The starting design is a 68-residue helical minibinder directed at a response regulator transcription factor from Bifidobacterium. All structures and binding effects described here are computed, and none has been measured in the laboratory.

Target sequence: MLLADTSMEGVSGISVCHRIRTRIGKVGILAMTAYSIDKYAEKASMAGAQGIVGKSDDQQIVTAIRTIASGGTWGEGFETALTAHVRLKNQTSVNAVLTDREFEVMDSFAAGMSIQAIAETLNITPETVKKHGQRAMHKLGANSRWQAAAMWLNSQA

Starting binder sequence: SRRIRRERRALMRAVYRAYPGDDAARVAMMKRYLENRKEDGDEDTEGITLDDIEEEAREVFDELEAAQ

This is the structural model for those sequences.
């Protein structure tokens, strides 16, 4: 049983959860946040946690730990440890090679956004967007923007 | 080129699956891709109009629907 703190500014508990779940299918992982659960629930689920709780709710923390230790999940949209492990193993080639910024740029690009719109949304320069996009396309093995978007949509389905 | 057309049609197939049962959203996404790639100066879009992309997209979507 593992507790992953999502509210640290340095090394995110989400990143730690993802690294562990990619390798290990048996340990239960409960995400904990000092912020809104709604803000982090999807990220925790995608990273392979079995649930999320607020850090200030001791009774819910204890109940969630017991539920996950028994092989259950806590909250909507969470998978068992084994199911999450299998899913992440099947996804690893694309998501494992991209940096966080490359991921954000590719996700925005696949949503049909222009370079300028992405730059404004991420608060970076258009030149920086282009660099992240080129690096992501290289890592994906994509030969065109059409191919890159198709590969991304298929991998994130 | 033939490669670019093939890759564009692969995107149309991915868009078909991404928006189940919603051809209007599928076409809108393909038009958005074209418009924004032209805005970015992408040479792969040269000579392609919004009408061209819609016609090709609807052809691909019809092929996929018939194959179900």
């Amino acid at each position: 049983m593992l507790l992953a703190d999502t509210s640290m500014e340095g090394v995110s508990g989400i990143s730690v959860c993802h690294r562990i779940r990619t390798r290990i299918g048996k340990v239960g992982i409960l995400a904990m946040t000092a912020y809104s659960i709604d803000k982090y629930a999807e990220k925790a689920s995608m990273a392979g946690a079995q649930g999320i709780v607020g850090k200030s709710d001791d009774q819910q923390i204890v109940t969630a730990i017991r539920t996950i230790a028994s092989g259950g999940t806590w909250g909507e949209g969470f998978e068992t440890a084994l199911t999450a492990h299998v899913r992440l193993k099947n996804q690893t080639s694309v998501n494992a090679v991209l940096t966080d910024r490359e991921f954000e740029v590719m996700d925005s690009f696949a949503a049909g956004m222009s370079i300028q719109a992405i730059a404004e949304t991420l608060n970076i320069t258009p030149e920086t967007v282009k660099k992240h996009g080129q690096r992501a396309m290289h890592k994906l093995g994509a030969n065109s923007r059409w191919q890159a978007a198709a590969m991304w949509l298929n991998s994130q389905a | 080129s033939r490669r670019i057309r093939r890759e564009r049609r692969a995107l149309m197939r991915a868009v078909y699956r991404a928006y189940p049962g919603d051809d209007a959203a599928r076409v809108a996404m393909m038009k958005r891709y074209l418009e924004n790639r032209k805005e970015d100066g992408d040479e792969d879009t040269e000579g392609i109009t919004l009408d061209d992309i819609e016609e090709e997209a609807r052809e691909v979507f019809d092929e996929l629907e018939a194959a179900q």

Two binder helices form the interface. On helix 1, R8, L11 and A14 lie along the target helix bearing W146, A149, A150 and L153, while E7 and R17 hydrogen-bond to target S144 and N154. On helix 2, Y33, N36, R37 and D40 hydrogen-bond to the target backbone between A110 and I115, and D40 forms a salt bridge with target R145. Each candidate is compared with the baseline, the best design so far.

With L11E/Y33L, the binder likely ranks far below the baseline. No reliable pose emerges. L11E puts a charge against nonpolar target W146, A149 and A150, and Y33L removes the hydroxyl available to the A110 backbone, so either edit could be responsible.

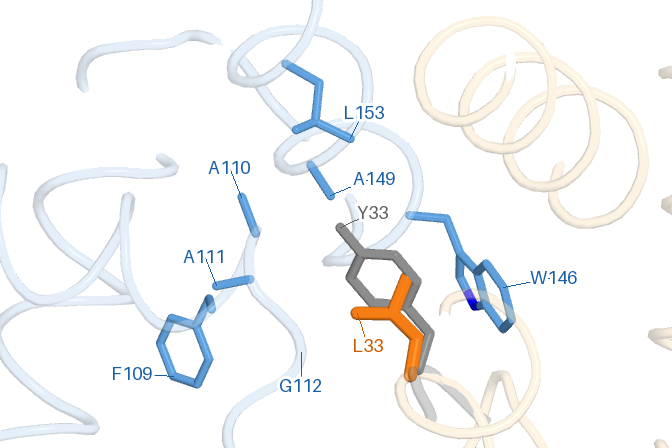
Y33L near target A110, G112 and A149, with the old side chain gray, the new one orange and target residues blue. Only one of the repeated predictions is pictured each time, with dashes for its possible hydrogen bonds; the text goes by what most predictions agree on, which may be fewer bonds.

As a result of I53V, predicted affinity is essentially neither gained nor lost. I53, on helix 3, only grazes target W146, and the shorter valine makes no persistent contact, suggesting little to lose here.

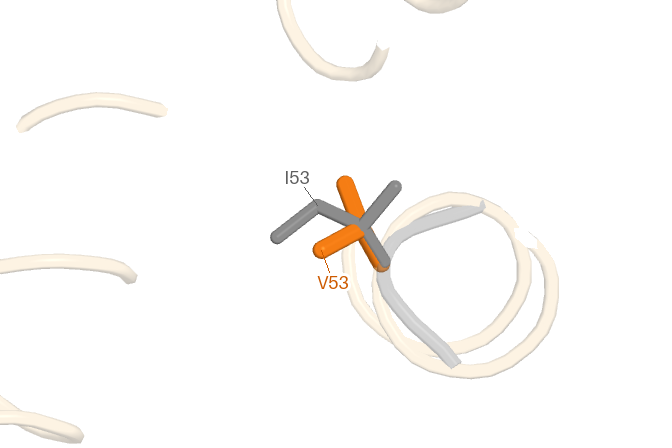
I53V, with no target residue near enough to be drawn.

Here R3K/A14L is examined, and modelled binding is greatly diminished. The complex cannot be placed with confidence. R3K conserves the charge of a residue that hardly reaches target N143, whereas A14L adds bulk against target A150 and L153. Crowding is plausible, but the edits are not separated.

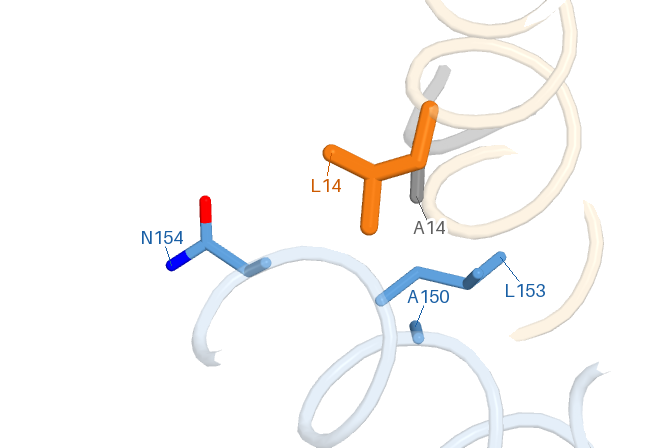
A14L beside target A150, L153 and N154.

The Y33D variant is predicted to bind much more weakly than the baseline. It has no dependable pose. Tyrosine packs against target A110, G112 and A149 and hydrogen-bonds to the A110 backbone; a short, charged aspartate probably can do neither job.

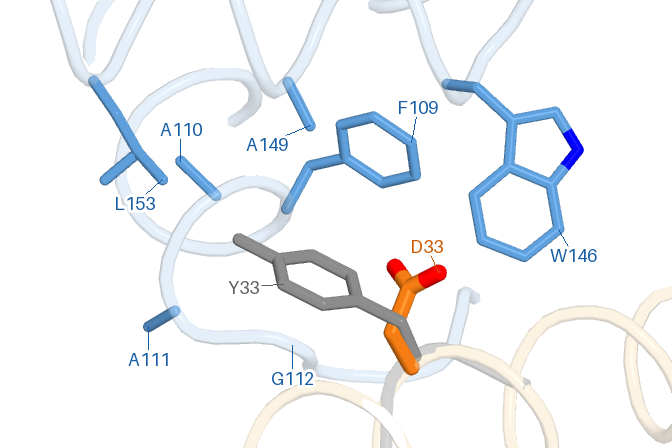
Y33D overlaid on the earlier pose, near target A110, G112 and A149.

With R37Q installed, the design is expected to prove a far superior binder. R37, on helix 2, touches target F109 and hydrogen-bonds to the M113 backbone, but holds its positive charge close to target R145. Neutral glutamine packs against R145 and W146, and binder M30 also reaches W146. Relief of repulsion probably outweighs the lost hydrogen bond and some lost helix 2 packing. R37Q enters the baseline.

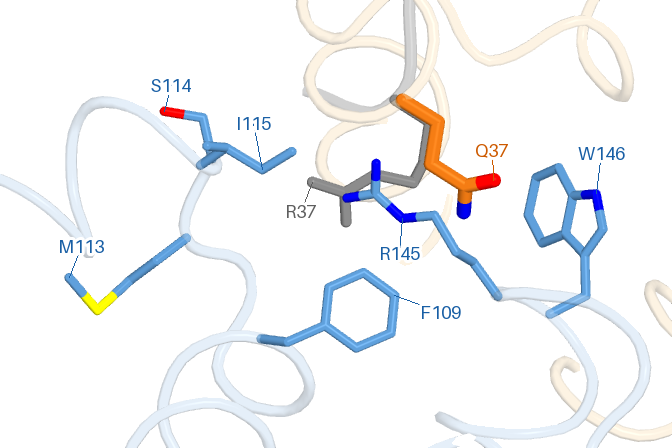
R37Q among target F109, M113, R145 and W146.

With R32G/Y33L, the binder likely falls far below the baseline. Glycine all but gives up the contact of R32 with target G112 and may loosen helix 2. Leucine touches G112 but loses the tyrosine's hydrogen bond to A110 and its packing on A110 and A149. Both edits may contribute.

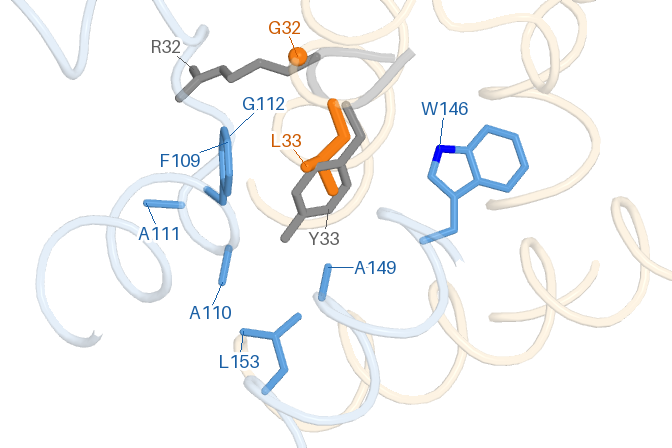
R32G/Y33L near target A110, G112 and A149.

As a result of D42T, predicted affinity is gained. In the loop after helix 2, aspartate only brushes target R145, whereas threonine packs against it. Binder Q37 gains a hydrogen bond to target W146, and binder E43 engages S144 and the R145 backbone, so the benefit may come from a better-seated loop. D42T is carried forward.

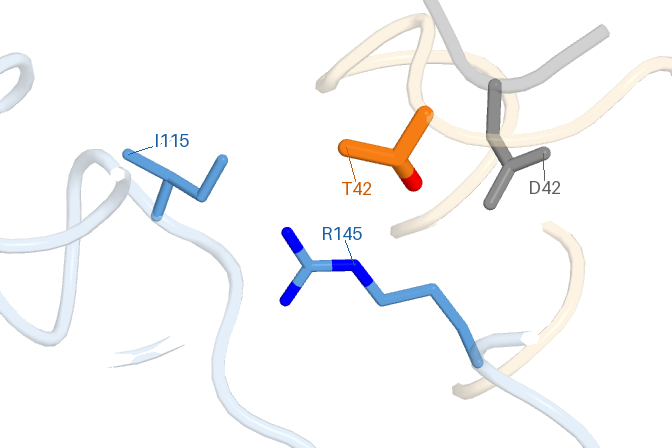
D42T beside target I115 and R145.

Here L11I/E65S is examined, and computed binding drops sharply. Isoleucine keeps the contacts of leucine with target W146, A149 and A150, although binder Y33 loses A149. Position 65, on helix 3, has no lasting target contact in either form. A β-branched side chain may fit poorly at 11, or serine may weaken helix 3; the contacts alone do not explain so large a loss.

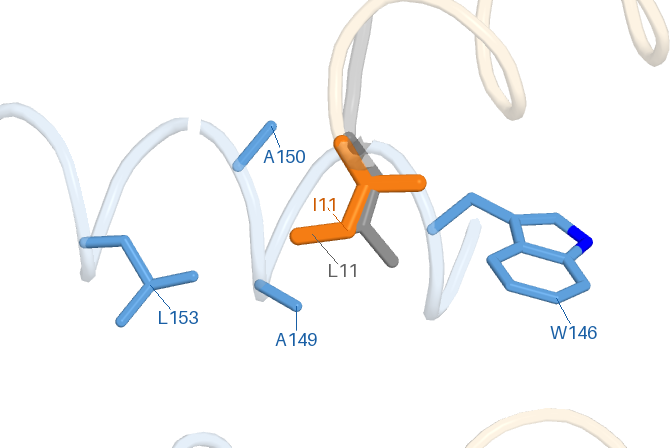
L11I against target W146, A149, A150 and L153.

The A14L/L64D variant is modelled as a much weaker binder than the baseline. L14 adds target N154 to the A150 and L153 contacts of alanine, but binder D40 and E43 lose their hydrogen bonds to the target backbone. The larger residue may shift the binder, while L64D, away from the interface, may destabilize helix 3.

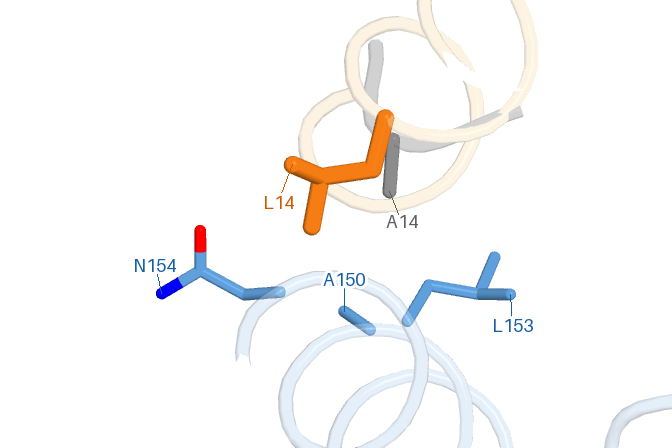
A14L against target A150, L153 and N154.

With E43D installed, the design is expected to be a roughly equivalent binder. The shorter loop residue loses its hold on target S144 and R145, and binder Q37 and T42 also shed contacts. New packing by binder D40 on R145 and D44 on W146 may compensate. E43 is retained.

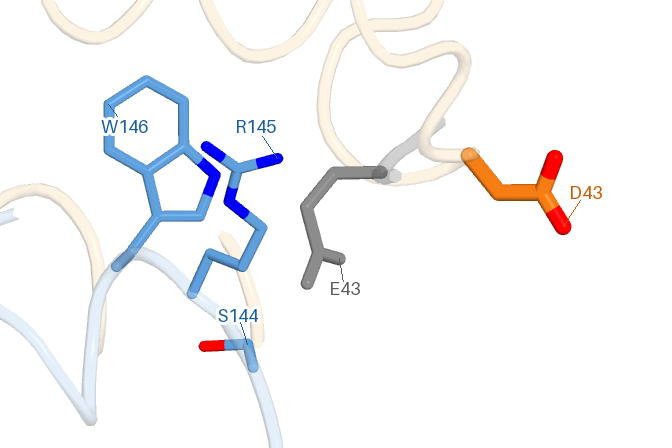
E43D near target S144, R145 and W146.

With R32L/Q68R, the binder likely ranks well under the baseline, by a large margin. No credible pose is found. R32L replaces a long, charged side chain resting on target G112, while Q68R alters the binder's C-terminus, which makes no stable contact. Position 32 is the likelier cause, though it is not tested alone.

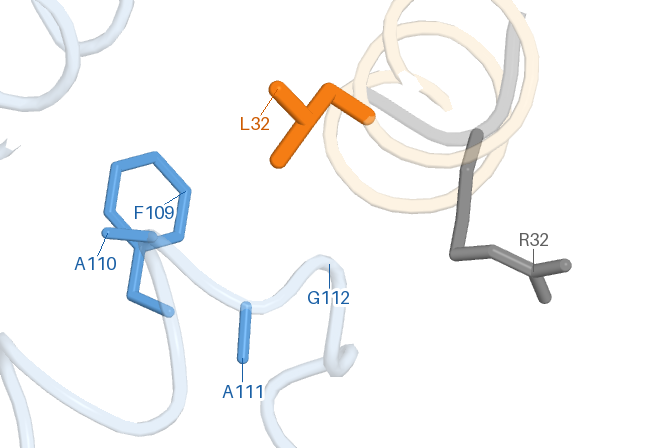
R32L overlaid on the earlier pose, near target A111 and G112.

As a result of R8M, predicted affinity is lost. Methionine still packs on target W146, which binder I4 and Y33 now also touch, but binder E7 leaves Q147, and Q37 and E43 lose hydrogen bonds. Arginine may suit the tryptophan better because it can add a cation–π interaction.

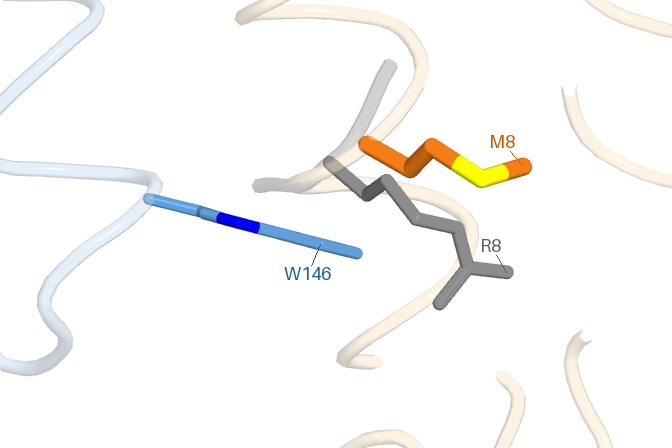
R8M beside target W146.

Here L11D is examined, and modelled binding is severely diminished. The pose becomes uncertain. As a lone edit, it suggests that the nonpolar patch of target W146, A149 and A150, which leucine covers, cannot accommodate a buried carboxylate.

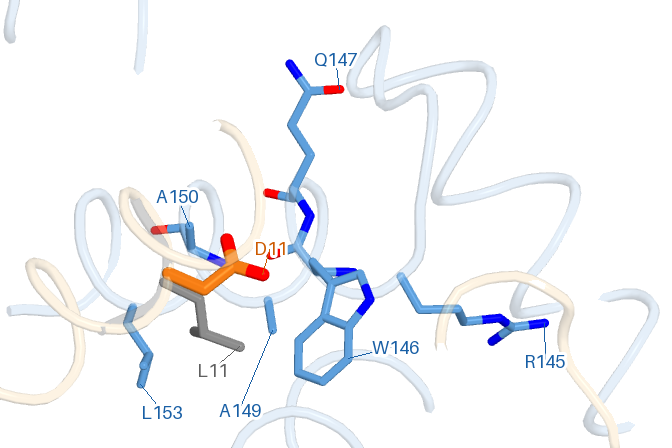
L11D overlaid on the earlier pose, facing target W146, A149 and A150.

The N36S/Q37M variant is predicted to bind more tightly than the baseline. Serine preserves the asparagine's hydrogen bond to the target G112 backbone and its packing on S114. Methionine gives up a hydrogen bond to W146 but packs against both W146 and R145, as suits a flexible nonpolar chain. Binder R32 and E39 gain hydrogen bonds to the target A111 backbone and S114, respectively. Neither edit can be credited alone, and both join the baseline.

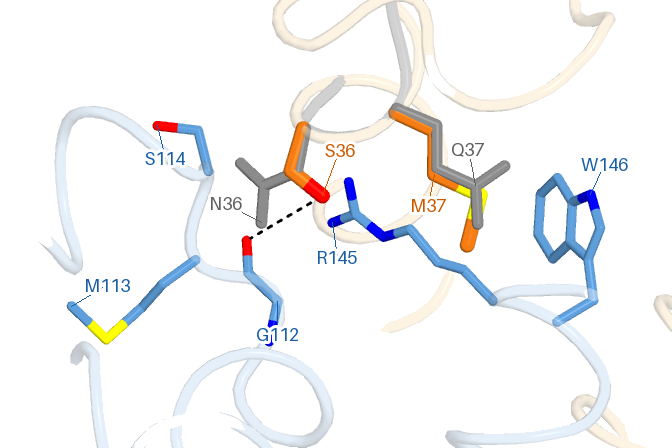
N36S/Q37M near target G112, S114, R145 and W146.

With E7A installed, the design is expected to prove a comparable binder. Alanine loses the hydrogen bond to target S144 but keeps Q147 and adds W146. That bond is apparently dispensable or offset by the packing. The baseline keeps E7.

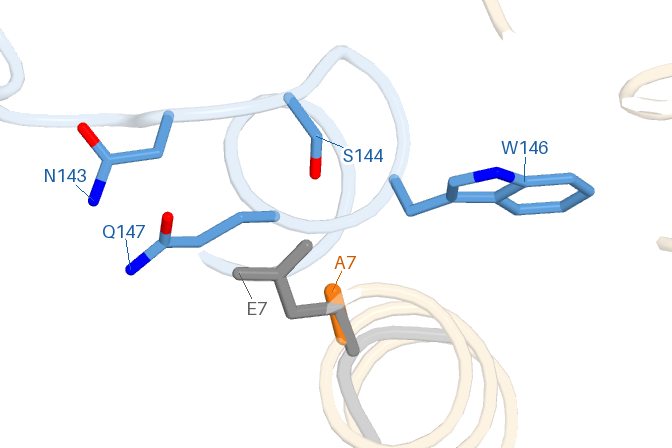
E7A near target S144, W146 and Q147.

With M37F/T42D, the binder likely ranks alongside the baseline. Phenylalanine adds target F109 to the R145 and W146 contacts, and aspartate replaces the threonine's hydrogen bond to R145 with a salt bridge. Binder E43 meanwhile loses S144 and R145, so gains and losses may cancel. Neither edit is kept.

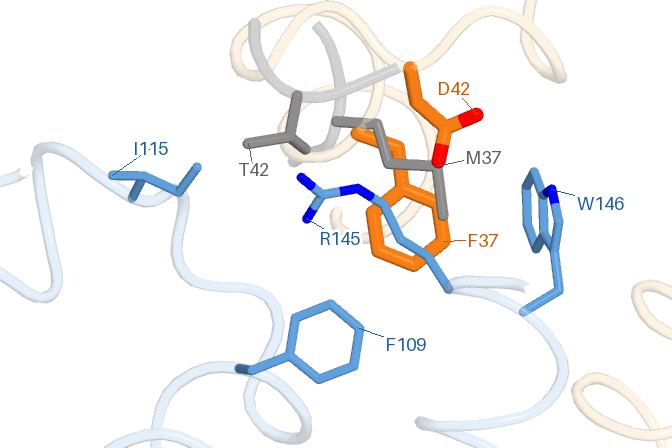
M37F/T42D among target F109, I115, R145 and W146.

As a result of P20E/R32F, much predicted affinity is lost. Glutamate forfeits the packing of loop residue P20 on target K43, despite its complementary charge. Phenylalanine cannot make the arginine's hydrogen bond to the target A111 backbone and scarcely meets G112. Either that loss or a loop loosened by removing proline could account for the result.

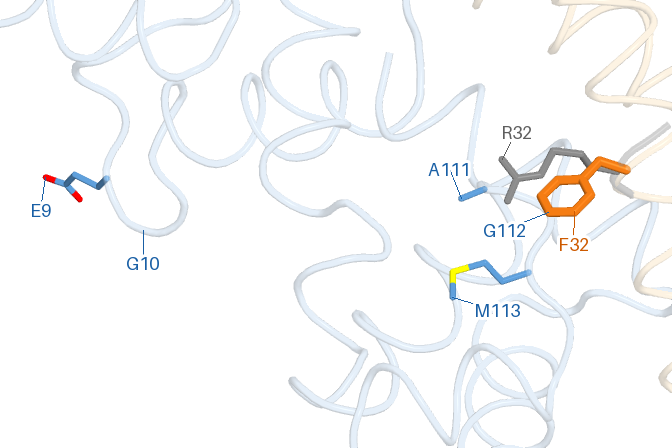
R32F near target A111, G112 and M113.

Here A18L is examined, and computed binding is largely unaffected. Leucine reaches target L153 from a helix 1 position that had no consistent contact, but binder A14 loses A150. The apparent trade brings no net benefit, and A18 stays.

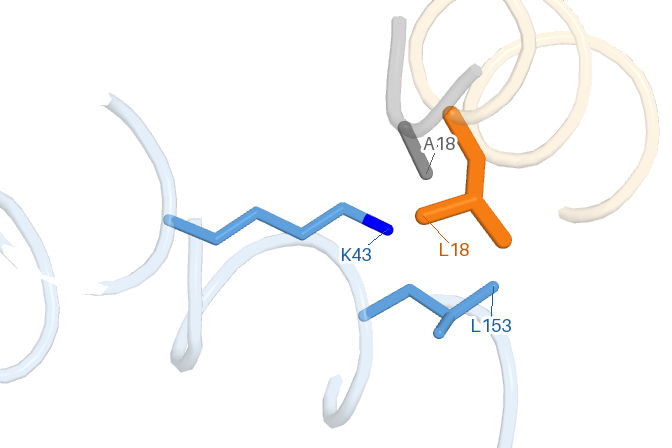
A18L near target K43 and L153.

The D40E variant is predicted to bind far more weakly than the baseline. Glutamate keeps the salt bridge with target R145 and the packing on I115, but loses S114 and the hydrogen bond to the I115 backbone. Neighbouring binder residues E39, T42 and E43 also lose contacts. Charge alone thus seems insufficient, and the shorter reach of aspartate probably lets it engage R145 and the backbone together.

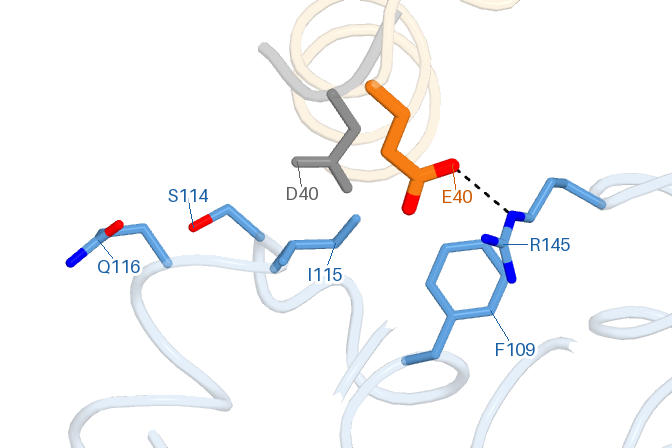
D40E among target S114, I115 and R145.

The best design overall carries N36S/R37M/D42T relative to the start. It is predicted to bind far better than the starting design, with a confidently modelled interface.

Final binder sequence: SRRIRRERRALMRAVYRAYPGDDAARVAMMKRYLESMKEDGTEDTEGITLDDIEEEAREVFDELEAAQ

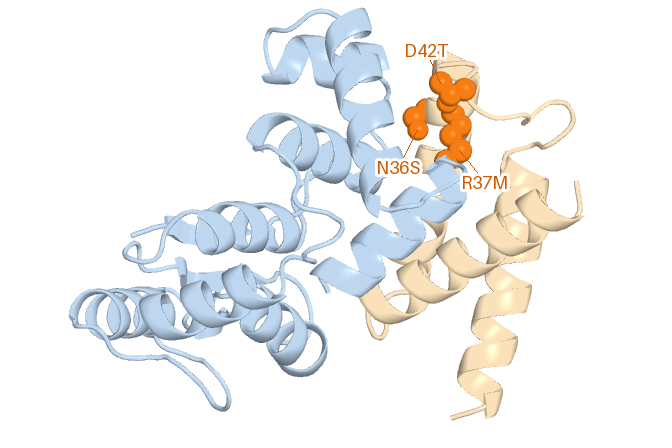
The final complex, with the target pale blue, the binder pale orange and side chains that differ from the start as orange spheres.

Against this target, the predictions favor a binder that covers the nonpolar surface around target W146, A149 and A150 while hydrogen-bonding to the backbone from A110 to I115. On the binder, this means leucine at 11, tyrosine at 33 and arginine at 8 beside the tryptophan. Around target R145, they favor a neutral side chain at binder position 37, with methionine in the best design, aspartate at 40 and threonine at 42. Serine serves at 36. Alanine at 14 and arginine at 32 appear worth keeping, although their replacements are tested only in pairs, while positions 7, 18, 43 and 53 tolerate the edits tried. The predictions disfavor a carboxylate at 11 or 33, a positive charge at 37 and a longer acid at 40.